Mutations in a minibinder against ribosome-binding factor A

The target was ribosome-binding factor A from Candidatus Enteromonas.

Target sequence: MAERNGRIKSVIGKDIAEIVMKEIKNPHIGMVSINEVVVNSDYSEARVYVTFFGEGGEKAKLKELKKSEGFVRSRLASKVDLYKAPKVTFILDETFKKAASLEEALQKEQSDLDKLKGE

Starting minibinder, 69 residues: MSPRQRKKARLRGEMLETGADTQQAMADLERAYNNNGPDAPITKEKNEVMLRALKRFSSVPDELEAALA

The predicted pose of the binder on its target:
């Protein structure tokens, strides 16, 4: 049972990534990387973590991409043999943003220590 | 250096290294996509490299933040 569930989740993730990469053509979004697809245990939701290429506008690009959630669900429904296709939710991957914030904080800590040690 | 300070230094180094590797892999993927399109073998190869780099990177900032707390 757990092994079959893992295979089903993997197929769902692969199908979603393929649909997004090949079937969503929107110049306002540009290139999108599908970093991870997390399907919950009852297959009711697929959370799709994405990264946008190019500078800036990630919130606007995500807003535009989210308009396609229903399209992706509909295309997924035609590809999988499930009673009900999972709801598709696009989520911005914020790993780089988190890393940048931590590095900035650590650099500020070092700068503050340097001032305490004098010049 | 305390065990906590050593862990912080290690995780910061890991974050910088895996982050830089991922940024380079993403740049390589973007070039392949722009030059050859999404279905070219080189683009698919670079996508696989990028996903592996990101997997190594993805948890490190959260681990570092936890170590700072």

Nothing was tested at the bench, and all structures and changes in binding are model predictions.

The first variant, M26I in helix 1 of the binder, had lower predicted affinity than the starting sequence. Methionine lay against target residues T51, F53 and F96, whereas isoleucine kept the phenylalanines but lost T51. The shorter, branched side chain probably could not reach across this patch, and M26 was retained.

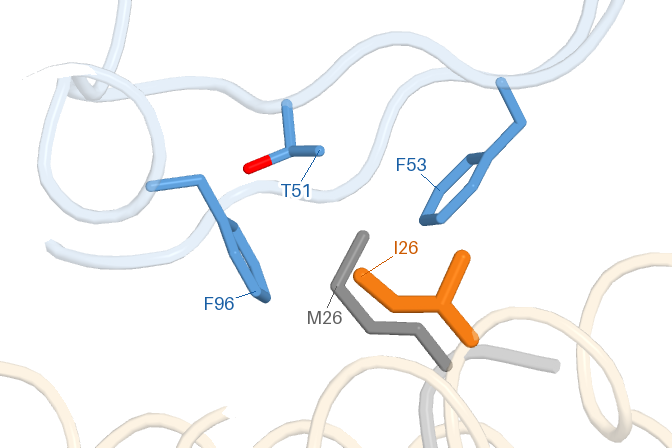
M26I beside target T51, F53 and F96, with the old side chain in gray, the new one in orange and target residues in blue. In every panel, a dashed line is a polar contact in that particular model; the text counts only contacts that most of the models share.

With F57W in helix 2, computed binding went down sharply. The binder's phenylalanine had rested against target T95, F96 and A99, but the variant could not be placed reliably on the target. The larger indole ring may not have fitted the space against this target helix.

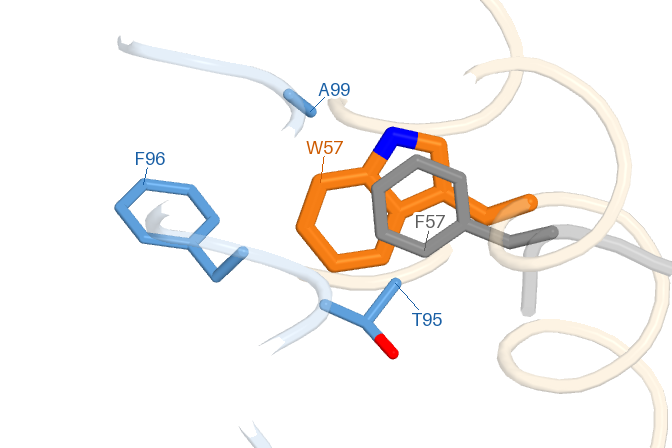
F57W with target T95, F96 and A99.

Y33D, in helix 1, also made predicted affinity much lower. The tyrosine had covered M31 in a target loop, and with aspartate no dependable binding geometry emerged. A short, charged side chain would be expected to make a poor partner for a nonpolar methionine.

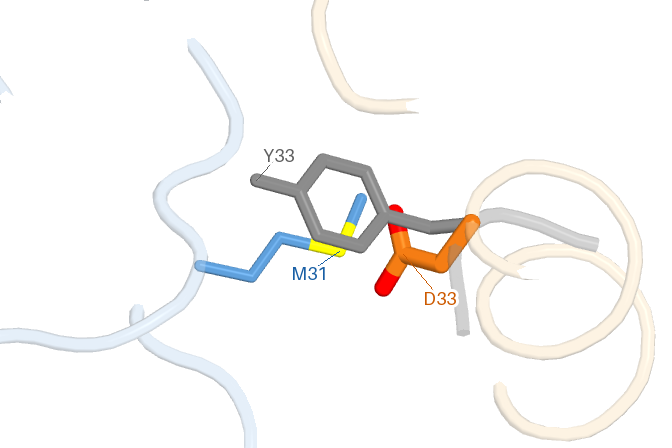
Y33D overlaid on the parent's pose, with target M31.

Computed binding went down for F57M. Methionine still touched target T95 and F96 but no longer reached A99. A flexible, narrow chain may have filled the site less well than the ring, and the parent sequence kept F57.

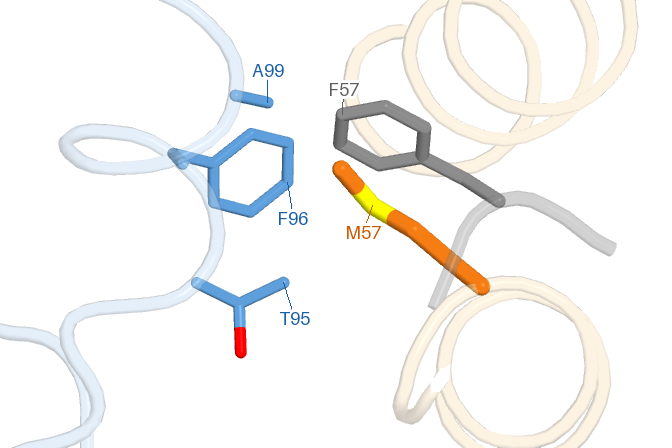
F57M with target T95, F96 and A99.

The helix 1 mutation T22F gave lower predicted affinity. Both threonine and phenylalanine contacted target F96, so the added bulk found no new partner. Binder Y33 gained a hydrogen bond to the backbone of target M21, and the contacts did not explain the decline.

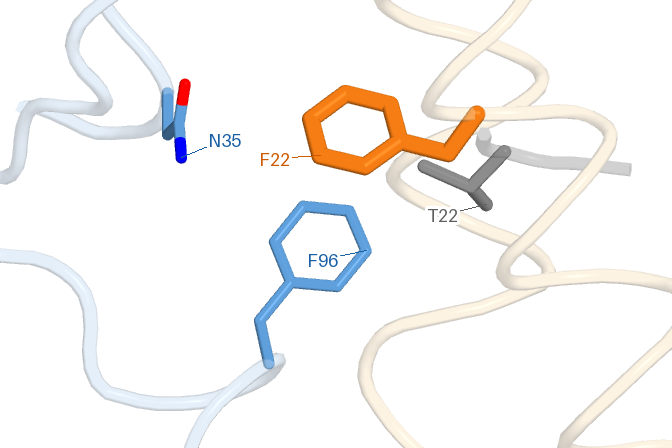
T22F with target N35 and F96.

For M50R, in helix 2, predicted affinity was higher. Methionine had only grazed S33 and N35 on a target strand, while arginine formed hydrogen bonds to the I34 backbone and to N35. A long hydrogen-bond donor appeared to suit this polar surface, even though binder L51 lost its contact with N35. This variant became the parent sequence.

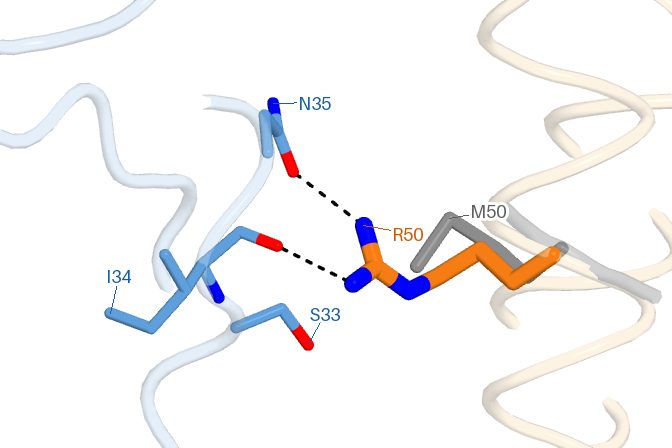
M50R with target S33, I34 and N35.

F57V sent computed binding far below that of the new parent. The model gave no trustworthy arrangement of the complex. Valine was probably too short to replace the ring against target T95, F96 and A99, and its branching next to the backbone is also unfavorable in helices.

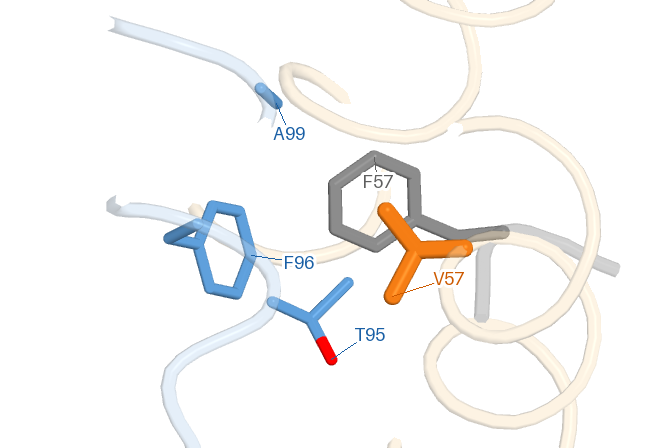
F57V overlaid on the parent's pose, with target T95, F96 and A99.

E65L, in helix 2, left predicted affinity essentially unchanged. Glutamate had contacted target K98 and L102 and formed a salt bridge with the lysine; leucine touched only L102. The salt bridge thus seemed dispensable, perhaps because nonpolar contact compensated for it. The mutation was not carried forward.

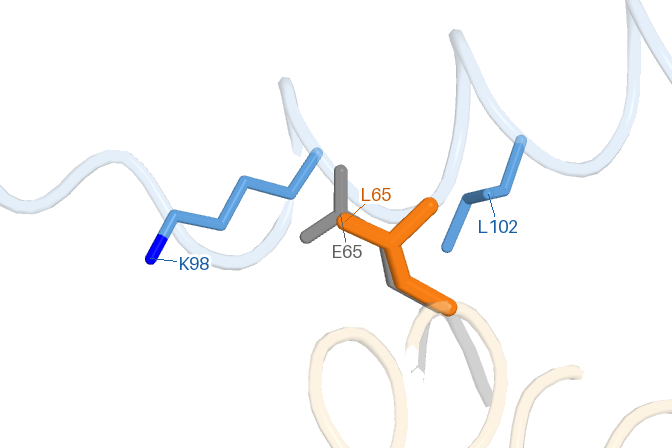
E65L with target K98 and L102.

Predicted affinity was lower with R12Y in helix 1. Arginine had formed a salt bridge with target E103 and lain against L106. Tyrosine touched both residues but could not supply the charge, which probably cost more than was gained from a new contact between binder L64 and target L106.

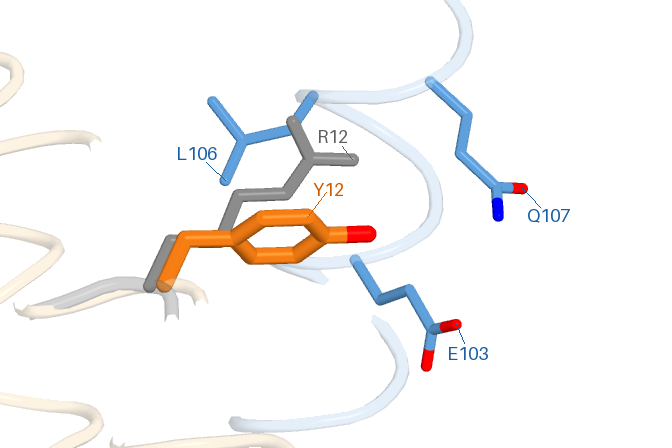
R12Y with target E103, L106 and Q107.

L29Y, also in helix 1, made computed binding go up. Leucine had contacted only target M31, whereas tyrosine extended to M21 as well. Elsewhere, binder E30 met target M31, binder P38 met target K22, and binder Y33 formed a hydrogen bond to the M21 backbone. The larger ring apparently helped seat this end of the helix, and L29Y joined M50R in the parent sequence.

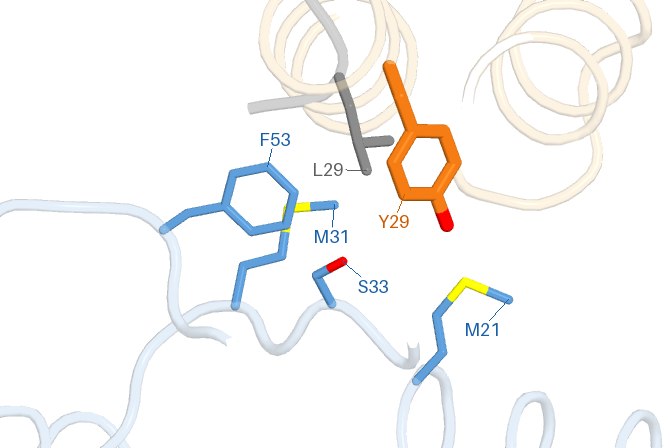
L29Y with target M21, M31, S33 and F53.

At the neighboring position, E30D gave lower predicted affinity. Aspartate kept the glutamate's contacts with target M31 and F53, but binder D39 now sat near target E18. Repulsion between those acids may have contributed, although the local contacts offered no explanation. E30 was kept.

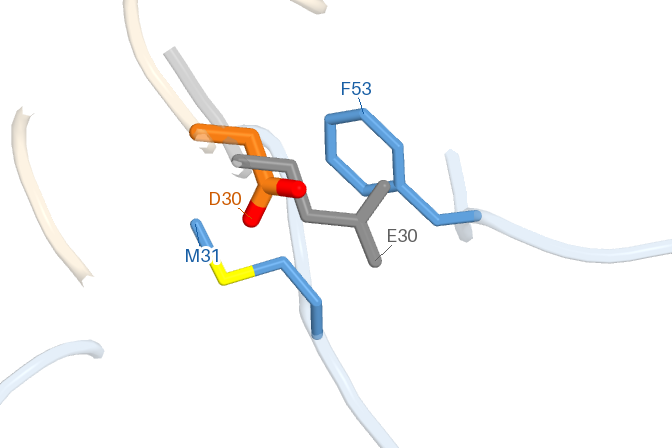
E30D with target M31 and F53.

Computed binding went up with P61L in helix 2. Leucine preserved the proline's contacts with target T95, K98 and A99 and added L102, probably covering the nonpolar face of that helix more fully. Binder K8 also gained contact with target E109, and binder Y29 met target S33 and formed a hydrogen bond with it. In exchange, binder M15 lost target L102, binder L16 lost target E103, and the bond from binder Y33 to target M21 disappeared. P61L was added to the parent sequence.

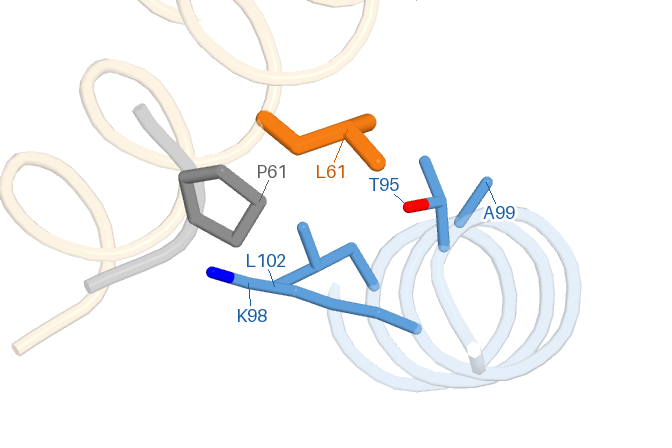
P61L with target T95, K98, A99 and L102.

The M15L variant, altered in helix 1, had lower predicted affinity and was discarded. Methionine had reached target A99 and E103, while leucine only brushed A99. Contacts from binder K8 to target E109 and from binder E65 to target K98 were also lost. The longer, unbranched chain seemed better able to span the gap.

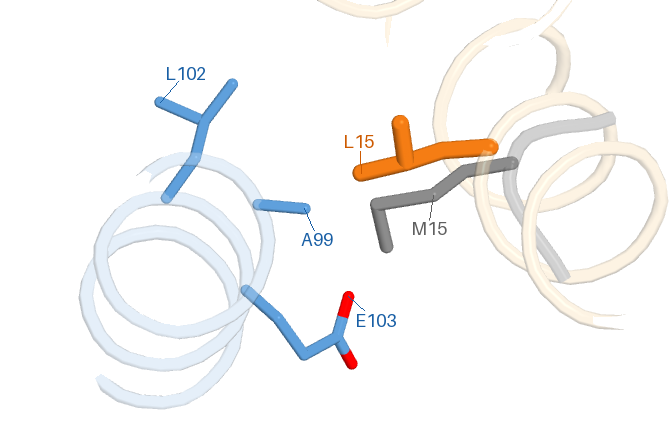
M15L with target A99, L102 and E103.

Q5V, near the start of helix 1, made no appreciable difference to computed binding. Glutamine had only a marginal contact with target L113, and valine had no persistent partner. The position appeared peripheral to the interface, and Q5 remained.

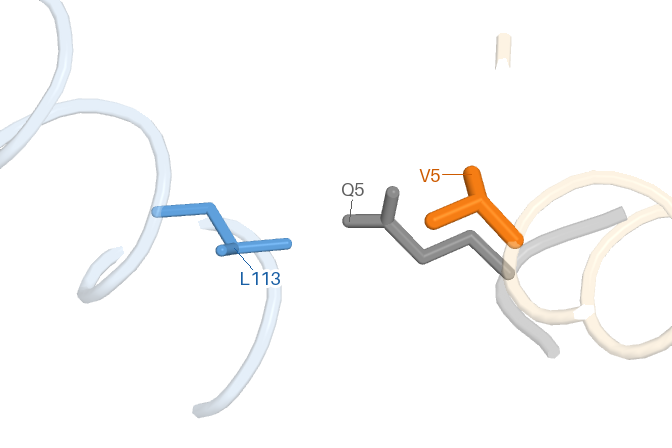
Q5V with target L113.

With F57L, predicted affinity stayed about level with that of the parent, which was retained. Leucine contacted target T95 and F96 but not A99, and binder E30 lost target M31. Methionine had made the same local contacts and fared worse, so losing A99 could not by itself explain that earlier decline. Leucine's shape may have fitted better, or the mutations adopted in between may have made the site more tolerant.

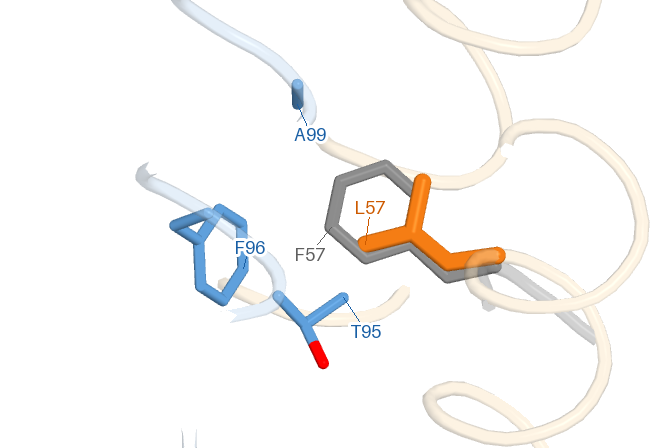
F57L with target T95, F96 and A99.

Computed binding was similar after S58T in helix 2. Serine had no lasting contact with the target, and threonine only skimmed target T95. The added methyl group probably buried too little surface to matter, and it was not adopted.

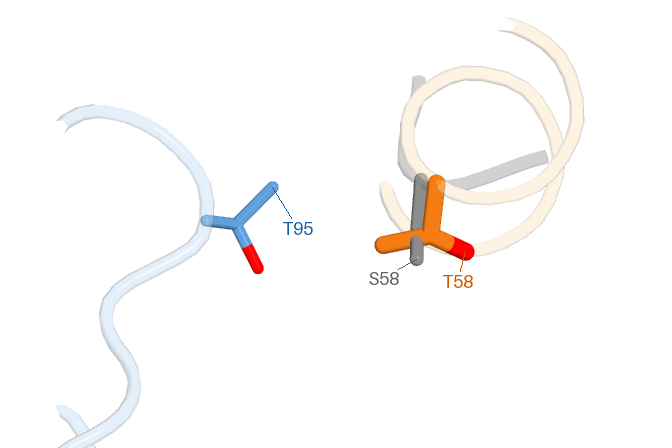
S58T with target T95.

R50Y produced no clear change in predicted affinity. Tyrosine gave up the arginine's hydrogen bond to the target I34 backbone, but bonded to N35 and T51 and lay against N35 and F53. Binder E30 gained a hydrogen bond to the target G54 backbone, while binder K8 lost target E109 and binder Y29 lost target S33. These changes apparently balanced, suggesting that hydrogen bonding from position 50 mattered more than positive charge. The parent kept R50.

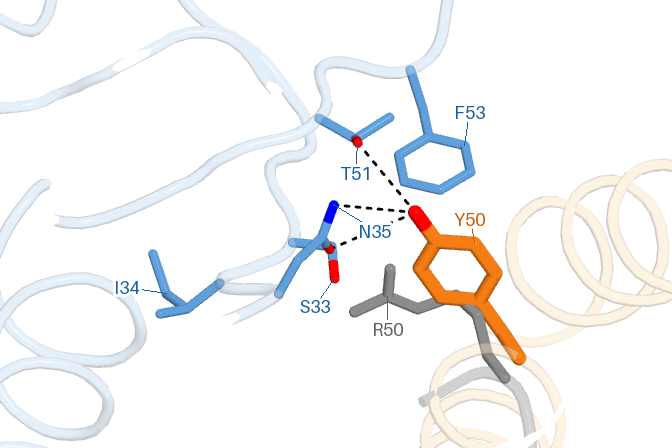
R50Y with target S33, I34, N35, T51 and F53.

For Y33F, computed binding held steady, and the parent sequence was again unchanged. Phenylalanine rested on target M31 as tyrosine had. Together with the large drop for aspartate, this suggested that the ring was the useful feature and the hydroxyl was optional.

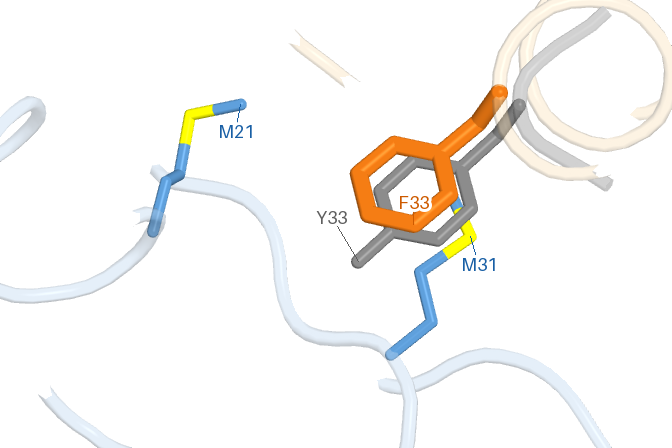
Y33F with target M21 and M31.

The best design was L29Y/M50R/P61L. Its predicted affinity was much higher than that of the starting sequence, and its interface was modelled with confidence.

Final sequence: MSPRQRKKARLRGEMLETGADTQQAMADYERAYNNNGPDAPITKEKNEVRLRALKRFSSVLDELEAALA

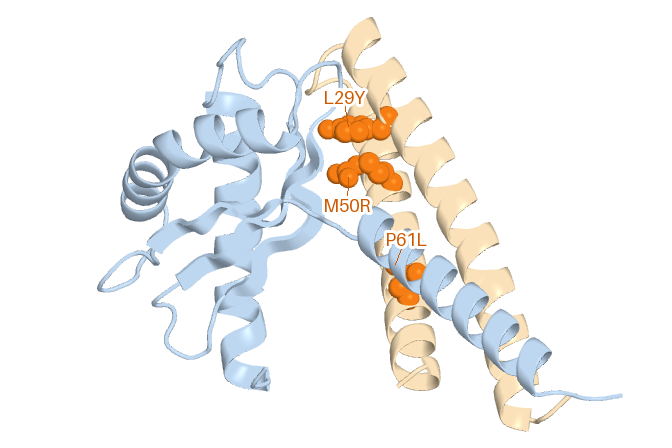
The final complex, with the target in pale blue, the binder in pale orange and the side chains that differ from the start as orange spheres.

Overall, the predictions favored closely fitted nonpolar side chains along the target helix from T95 to L106. Binder position 57 was the most often probed and was highly sensitive: phenylalanine served, leucine matched it in the final background, methionine was poorer, and tryptophan and valine were strongly disfavored. Leucine was preferred to proline at position 61, and methionine to the branched residues tried at positions 15 and 26. Around target M31, the predictions favored aromatic rings at binder positions 29 and 33, with tyrosine at 29 and either tyrosine or phenylalanine at 33.

Among polar contacts, the predictions favored a long hydrogen-bonding side chain at position 50, arginine or tyrosine, facing target N35, and arginine at position 12 opposite target E103. The salt bridge from binder E65 and the side chains at positions 5 and 58 mattered little in the variants tried. The other changes to avoid were aspartate at position 30 or 33 and a bulky ring at position 22.